# Design review: a minibinder for a bacterial 4Fe-4S ferredoxin-type protein

The target was a bacterial 4Fe-4S ferredoxin-type domain-containing protein.

Target sequence: MSEFLKNGVLTIEDFEVPPEARRKMGRVIMIECVQKIPCNPCSEVCPQGAITIEGDITNIPRVDFDKCNGCSICIANCPGLAIFAVDESLGDEIAEVGLPYEFMPLPEKGEHVELINRAGEVVGTGKVKRIMKPKSFDKTAVVYLEVPKKLSLDVRFFKRKN

Starting binder sequence: QKNLIFLLKERNVEFNPKSLKKHARILDKMLSFSKGFIIIFLAGYMIFIKLVDKDDEYYYLKLDLYDKNGNLISSSIYKVSKDGEVELYEQ

Structure prediction before any mutation:
Amino acid sequence: MSEFLKNGVLTIEDFEVPPEARRKMGRVIMIECVQKIPCNPCSEVCPQGAITIEGDITNIPRVDFDKCNGCSICIANCPGLAIFAVDESLGDEIAEVGLPYEFMPLPEKGEHVELINRAGEVVGTGKVKRIMKPKSFDKTAVVYLEVPKKLSLDVRFFKRKN
Amino acid sequence: QKNLIFLLKERNVEFNPKSLKKHARILDKMLSFSKGFIIIFLAGYMIFIKLVDKDDEYYYLKLDLYDKNGNLISSSIYKVSKDGEVELYEQ
């Protein structure tokens, strides 16, 4: 049994991580779902067929990172808020992290924020780059943050400075 | 009124209740497979969302918020209409 079931904190060893070469080419999604439940919105909505649940519907979804084009539709459709985007193609210092956001208030584009890891720790500062909330996302926004490149796989939430 | 949407005090945000229609529909589908809850892992918290009842007009969703030490911080039941209207049912 994984340690996350004991303390409620997921670690990077629990997931399938997009290869560095792929992250450097452009946006790609990363699934952090560890629940074996009969849930498939991510595979159903992916227009590239990049997300599959093989065999039993309760199995953990898999991602073909080469088929993924980074559109982030799956991020908005995951009920566990467990899918994130990463883009490490933006130069030496900055990466983009996309995350699902079902909270109020929404942040504002350009706002500087404290960056939060999976354990709830502040790990740096970043900036809200974009908020994507078309009607088809049905009250889930996808928030894209500019983060220090070294934190691209660690940032999973943020705190507004107010 | 003590029957408010739960808050993550350290983050100064609250869960948007209007997203619960989507969660209710997925949980209703999951009950046909004998599995009835979703766990959201969020910045050291866990949010459990469980469909605890339904009738012809409403889904009843229980939302439990746990901290990273496993302490229950908040527990509420929300009433979600099939049209997506959401209200706190009990705390």

All structures and binding effects here are model predictions, and experiments might show otherwise.

## 1. N16E/A43L

In the binder's loops, Asn16 paired backbones with target Glu102 and touched Phe103 and Met104, while Ala43 rested on target Phe157. The model suggested that N16E/A43L left affinity far lower than before, so the starting design remained the parent.

Glu16 kept the pairing and Leu43 reached target Ile116, but binder Arg11 lost its contacts and binder His23 lost its hydrogen bond to target Glu102. Either charge repulsion near Glu102 or crowding by leucine could have been responsible.

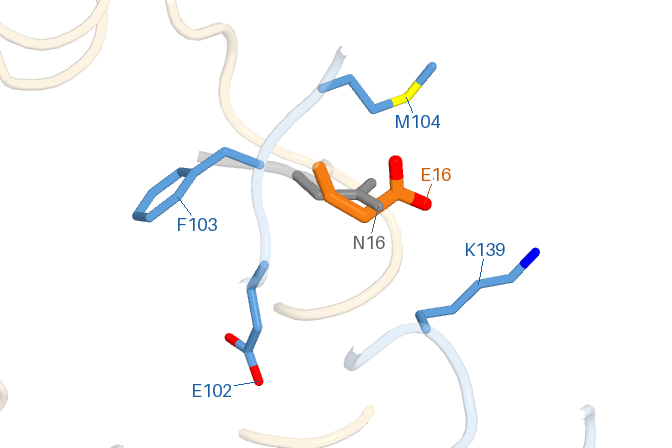
N16E beside target Glu102, Phe103 and Met104, with the old side chain gray, the new one orange and target residues blue. The close-ups each come from a single predicted structure, whose polar contacts are dashed; the description keeps to bonds found in a majority of the models.

## 2. R11I

Binder loop residue Arg11 lay against target Phe157 and hydrogen-bonded to the Gly120 backbone. In the prediction, R11I rendered the binder stickier toward the target, and this mutant became the parent.

Ile11 gave up the hydrogen bond but stayed on Phe157, where binder Val13 joined it. Although a few contacts elsewhere lapsed, this patch apparently suited a nonpolar side chain better than a flexible, charged one.

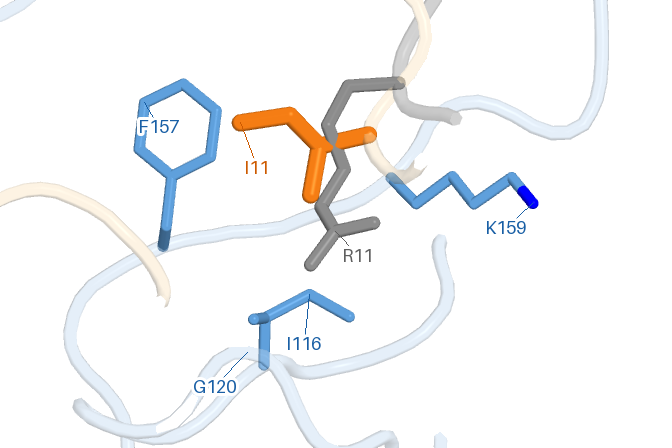
R11I with target Ile116, Gly120, Phe157 and Lys159.

## 3. N12S/N16V

In the same binder loop, Asn12 grazed target Pro105 and Asn162, and Asn16 paired with the target's Glu102 backbone. Upon N12S/N16V, the complex was predicted to form less readily, and the parent was kept.

Ser12 remained peripheral and Val16 preserved the pairing. As in the N16E mutant, however, binder His23 lost its bond to Glu102, hinting that Asn16 helped position the adjoining helix.

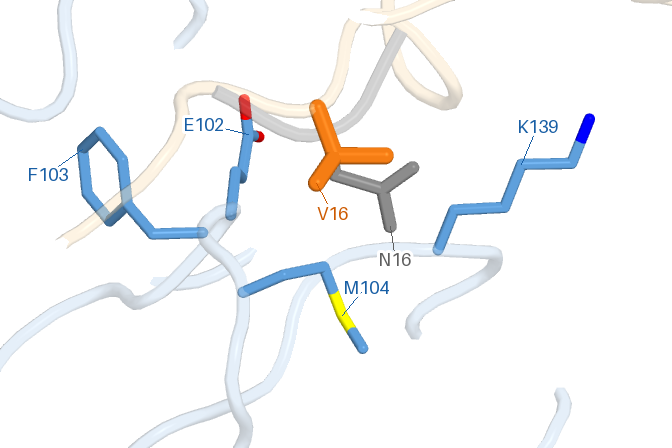
N16V next to target Glu102, Phe103 and Met104.

## 4. E14Q/F41W

Binder loop residue Glu14 paired backbones with target Met104, and Phe41, on the binder's first strand, sat among target Phe4, Gly8, Leu10 and Val34. Predicted affinity for E14Q/F41W stayed about the same, so neither swap was retained.

Gln14 maintained the pairing, while Trp41 traded target Phe4 for Gln35. The largely nonpolar patch seemed to accept a bigger ring without clear benefit.

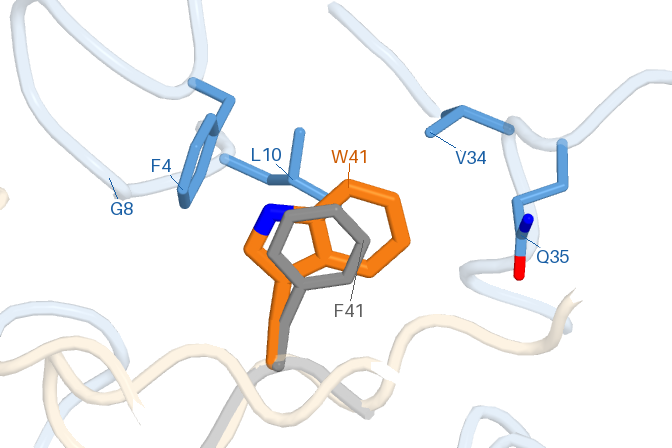
F41W among target Phe4, Gly8, Leu10, Val34 and Gln35.

## 5. I26T/A43G/Y45F

Ile26, on the binder's helix, leaned on target Pro41 and Pro79. Binder Ala43 only skimmed the target's Ile116–Gly120 stretch, and second-strand Tyr45 brushed target Gly8. Modelled in complex, I26T/A43G/Y45F was seemingly a weaker binder and was dropped.

Thr26 held only Pro79, Gly43 stayed marginal and Phe45 had no lasting contact. Binder Lys29 also lost its salt bridge to target Glu44. A small, polar threonine plausibly covered the proline rings poorly, though its effect was not isolated.

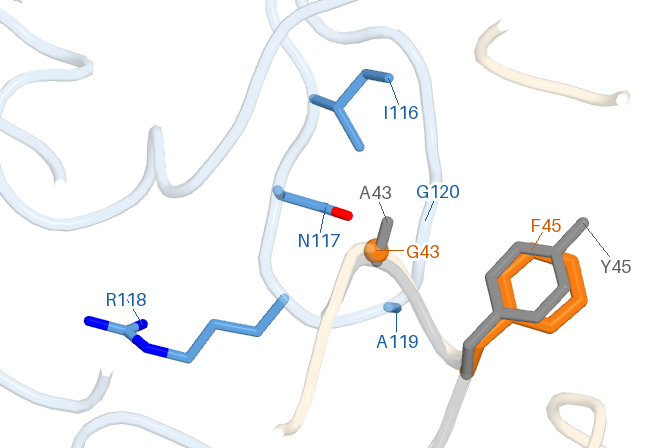
A43G/Y45F with the target stretch from Ile116 to Gly120.

## 6. I11N/I39V

Binder Ile11 touched target Phe157, while first-strand Ile39 lay against target Gln35 and bonded to it through its own backbone. The model put affinity lower with I11N/I39V, and the parent stood.

Val39 preserved both interactions, but Asn11 and binder Val13 came off Phe157. The likelier cause was therefore the polar amide, a poor match for an aromatic surface.

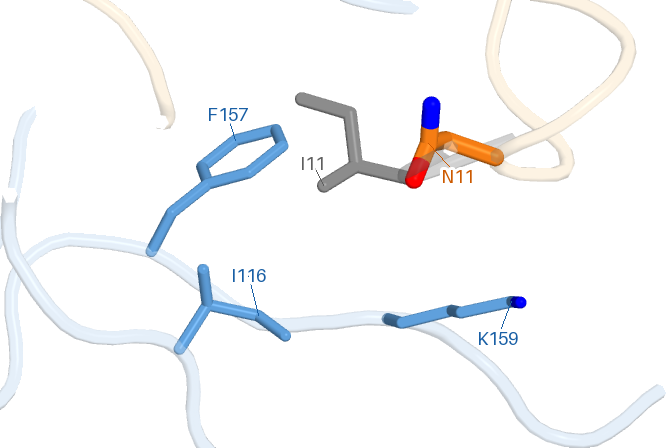
I11N near target Ile116, Phe157 and Lys159.

## 7. I40V/F41E

On the binder's first strand, Ile40 covered target Gly80 and Leu81, and Phe41 occupied the target's Phe4, Gly8, Leu10 and Val34 patch. I40V/F41E made the modelled binder less sticky and was set aside.

Val40 kept its partners, whereas Glu41 reached only Leu10. Replacing a ring with a carboxylate probably sacrificed packing and put a charge in oily surroundings.

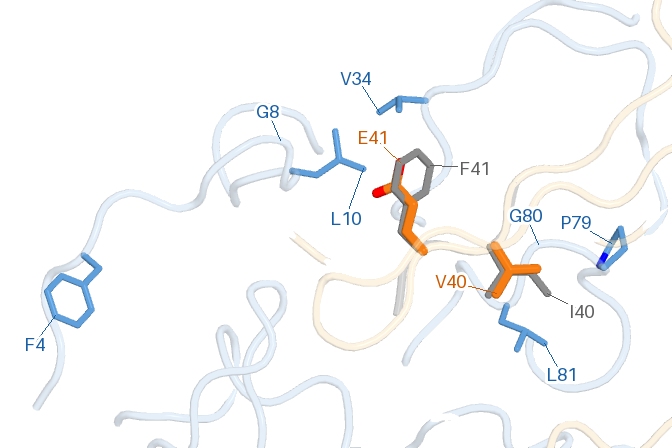
I40V/F41E with target Phe4, Leu10, Val34, Gly80 and Leu81.

## 8. I11F/M46R

Binder Ile11 rested on target Phe157, and Met46, on the binder's second strand, touched target Gly8. With I11F/M46R, the complex was expected to form more readily, and both swaps entered the parent.

Phe11 spanned target Ile116, Phe157 and Lys159, while Arg46 still touched Gly8. Binder Val13 shifted from Phe157 to target Met104, and binder Lys68 bonded to the target's Gly120 backbone. The ring's broader coverage was a plausible explanation, although Arg46 may have contributed.

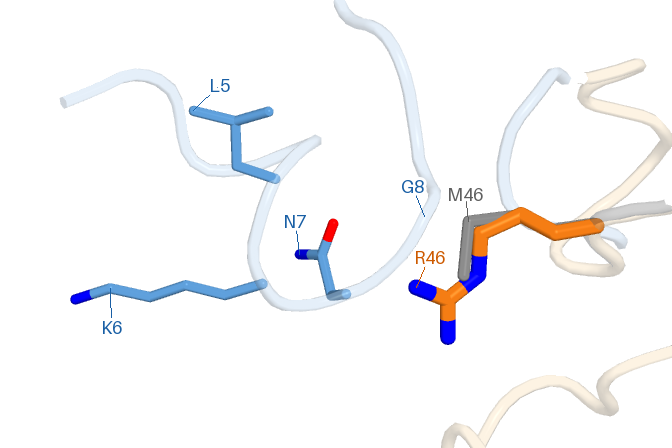
M46R beside target Leu5, Lys6, Asn7 and Gly8.

## 9. F11V/V13L/S19Q

Binder Phe11 covered the target's Phe157 patch, and binder Val13 touched target Phe103 and Met104. Helix residue Ser19 hydrogen-bonded to target Glu102. Predicted affinity for F11V/V13L/S19Q fell sharply, leaving the parent in place.

Val11 had no stable contact, and Leu13 scarcely reached Met104. Gln19 exchanged the Glu102 bond for one to the target's Lys139 backbone. Lost loop packing and altered helix bonding may have compounded each other.

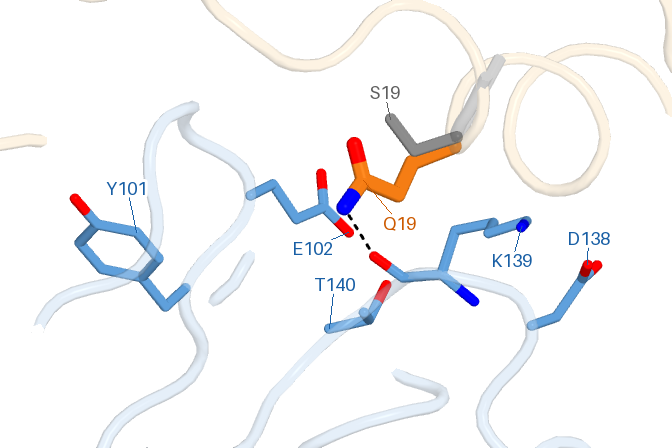
S19Q with target Tyr101, Glu102, Asp138, Lys139 and Thr140.

## 10. E14Y/I39Y/F41W

Binder Glu14 and Ile39 used their backbones to bond with target Met104 and Gln35, respectively, and binder Phe41 filled the patch around target Leu10. The model indicated that E14Y/I39Y/F41W left affinity higher, making this mutant the new parent.

Both tyrosines kept those bonds, and Trp41 touched target Phe4, Leu10, Val34 and Gln35. Binder His23, Met30 and Phe37 gained packing against target Glu102, Cys39 and Ile37, respectively, suggesting a closer overall fit. Since F41W had been neutral alongside E14Q, the tyrosines or the combination may have mattered.

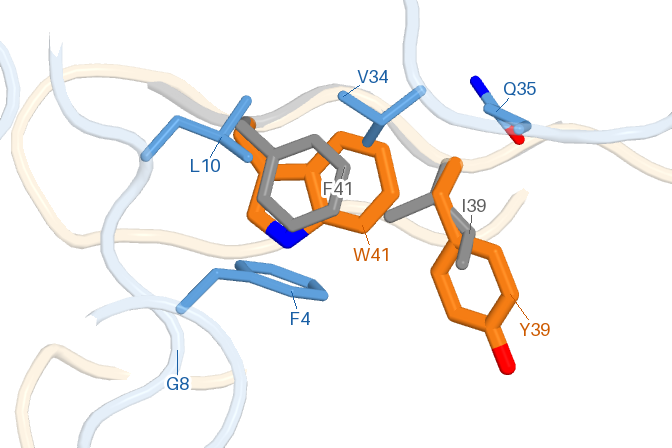
I39Y/F41W against target Phe4, Leu10, Val34 and Gln35.

## 11. Y14W/K22H/F33M

Binder Tyr14 paired with target Met104. On the binder's helix, Lys22 hydrogen-bonded to target Thr140 and the backbones of Ala76, Phe137 and Asp138, while Phe33 touched target Pro38 and Ile57. As modelled, Y14W/K22H/F33M appeared to bind more weakly and was not kept.

Trp14 added target Pro105 and Met33 retained its partners, but His22 replaced the whole bonding network with contact to target Asn77. Histidine probably lacked the reach and charge that suited lysine to those carbonyl oxygens.

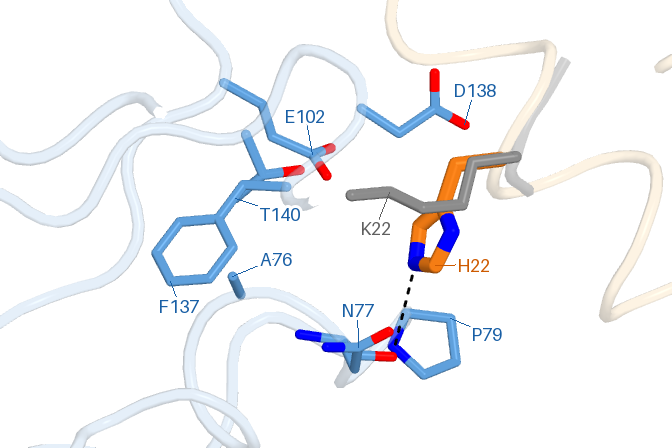
K22H amid target Ala76, Asn77, Phe137, Asp138 and Thr140.

## 12. L8V/K22F/K35L

Binder loop residues Leu8 and Lys35 touched target Phe103 and Pro38, respectively, and binder Lys22 held its network around target Thr140. L8V/K22F/K35L rendered the binder far less sticky in the prediction and was discarded.

The model could not place this mutant reliably, so its contacts were unknown. A phenyl ring cannot donate lysine's hydrogen bonds, which made K22F a reasonable but unproven suspect.

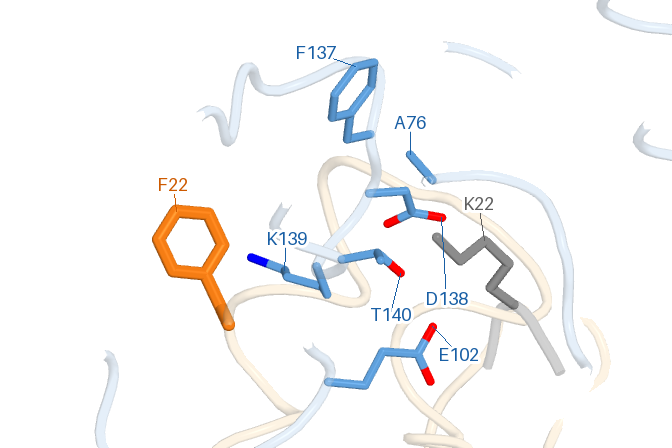
K22F, with the mutant laid onto the parent's pose, near target Ala76, Phe137, Asp138 and Thr140.

## 13. K18R

Lys18, early in the binder's helix, lay against target Lys139. Upon K18R, the complex was predicted to form about as readily, and the parent was unchanged.

Arg18 made the same contact, as might be expected of another long, positive side chain. Binder Ser19 lost its bond to target Glu102, and binder Met30 left target Cys39, without evident cost.

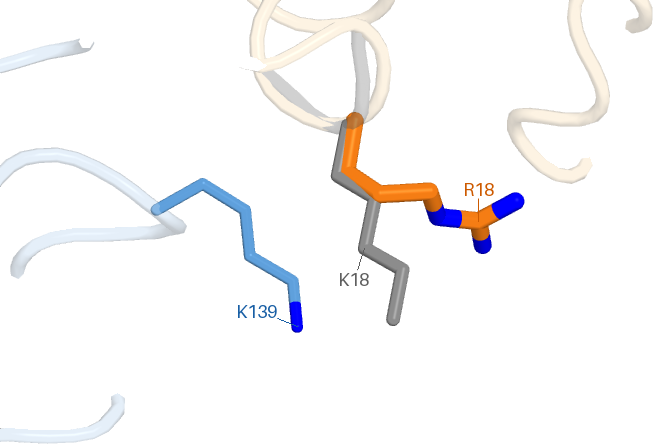
K18R alongside target Lys139.

## 14. S19Q/K29V

Along the binder's helix, Ser19 bonded to target Glu102 and Lys29 formed a salt bridge with target Glu44. Predicted affinity for S19Q/K29V dropped steeply, and neither swap went forward.

No trustworthy arrangement of the complex emerged to explain the result. Valine could not have kept the salt bridge, and glutamine may have been too bulky for serine's place. Both mutants carrying S19Q fared very poorly, but neither tested it alone.

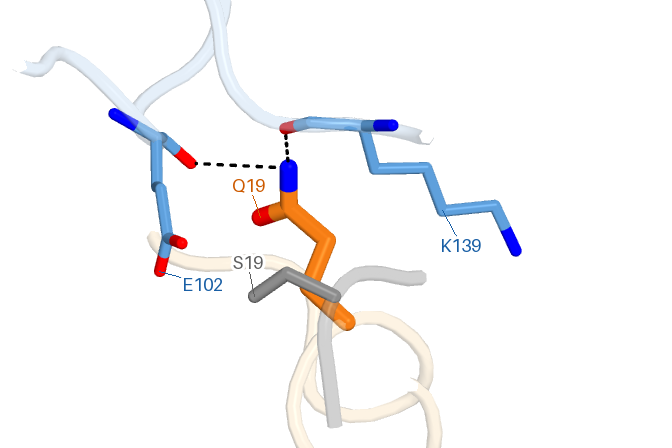
S19Q near target Glu102 and Lys139.

## 15. K18R/K22E

Binder Lys18 touched target Lys139, while binder Lys22 bonded to target Ala76, Phe137, Asp138 and Thr140. The modelled K18R/K22E mutant seemed a weaker binder, so the parent stayed.

Glu22 made no persistent contact. Arg18 moved toward the vacated site, bonding to target Asn77 and the Phe137 backbone. Because K18R alone had been neutral, the loss pointed to K22E, whose negative charge was presumably unwelcome among carbonyl oxygens.

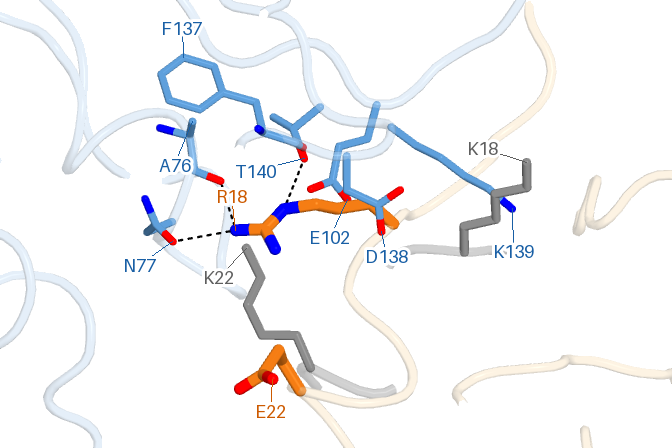
K18R/K22E, with the parent laid onto the new pose, beside target Asn77 and Phe137 through Thr140.

## 16. F11L/L42A/A43T

Binder Phe11, Leu42 and Ala43 converged on target Phe157, with Leu42, at the end of the first strand, also touching target Phe103. The model suggested that F11L/L42A/A43T left affinity much lower, and the mutant was rejected.

Leu11 lost target Ile116, and Ala42 hardly reached the surface. Thr43 touched both target phenylalanines, but apparently could not make up for the nonpolar bulk removed around them.

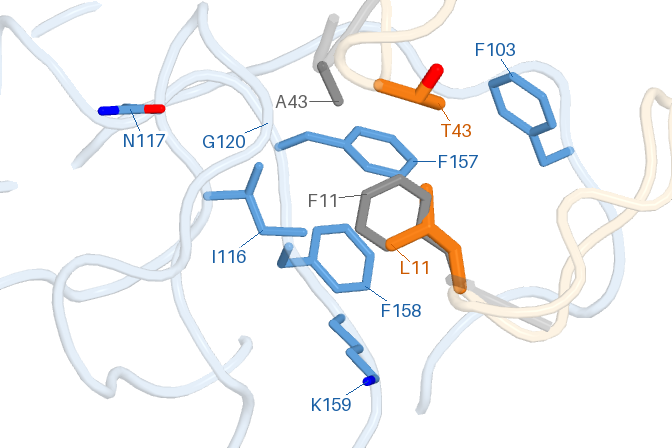
F11L/A43T with target Phe103, Ile116, Phe157 and Lys159.

## 17. L8Q/F11I/I47V

Binder Leu8 rested on target Phe103, which the binder's second-strand Ile47 only grazed, and binder Phe11 spanned target Ile116, Phe157 and Lys159. L8Q/F11I/I47V was computed to make the binder less sticky, and the parent was retained.

Gln8 and Val47 had no lasting contacts, and Ile11 merely brushed its patch. Binder Leu7 stepped in at Phe103, but thinner hydrophobic coverage probably outweighed that gain.

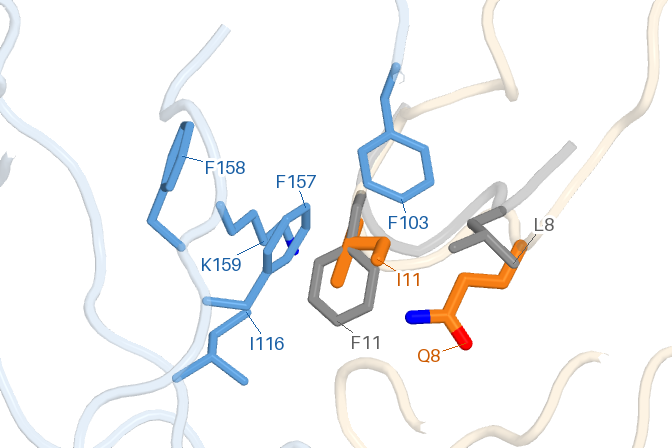
L8Q/F11I near target Phe103, Ile116, Phe157 and Lys159.

## The final design and what the predictions favored

The best design was mutant 10, which carried R11F/E14Y/I39Y/F41W/M46R relative to the start. It was predicted to bind far better than the starting design, with a confidently modelled interface.

Final binder sequence: QKNLIFLLKEFNVYFNPKSLKKHARILDKMLSFSKGFIYIWLAGYRIFIKLVDKDDEYYYLKLDLYDKNGNLISSSIYKVSKDGEVELYEQ

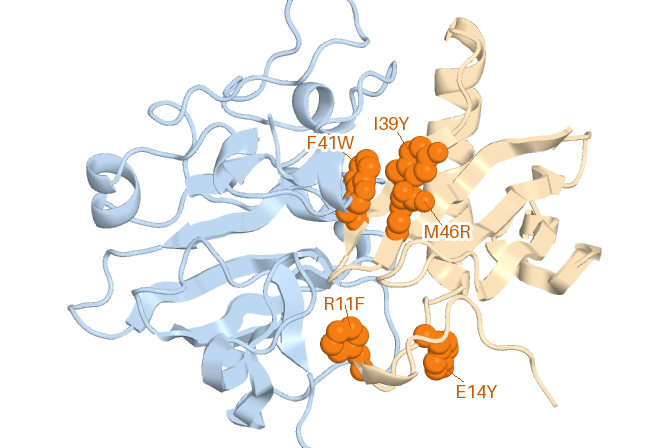
The whole final complex, with the target pale blue, the binder pale orange and side chains that differ from the start as orange spheres.

The predictions favored generous nonpolar coverage of target Phe103, Ile116 and Phe157, supplied by binder Phe11 together with Leu8, Val13 and Leu42. The patch around target Leu10 suited an aromatic residue at binder position 41, either phenylalanine or tryptophan. Binder positions 14 and 39 bonded through their backbones and kept those bonds with varied side chains, including the final tyrosines.

On the binder's helix, the clearest preference was for lysine at position 22, donating hydrogen bonds to the target backbone. Mutants with several swaps gave less direct support for hydrophobic Ile26 on the target's prolines, positive Lys29 opposite target Glu44, and small, polar Asn16 and Ser19 near target Glu102. The predictions favored avoiding acids at binder positions 16, 22 and 41, rings at 22, and smaller or polar side chains at 8, 11, 26 and 42.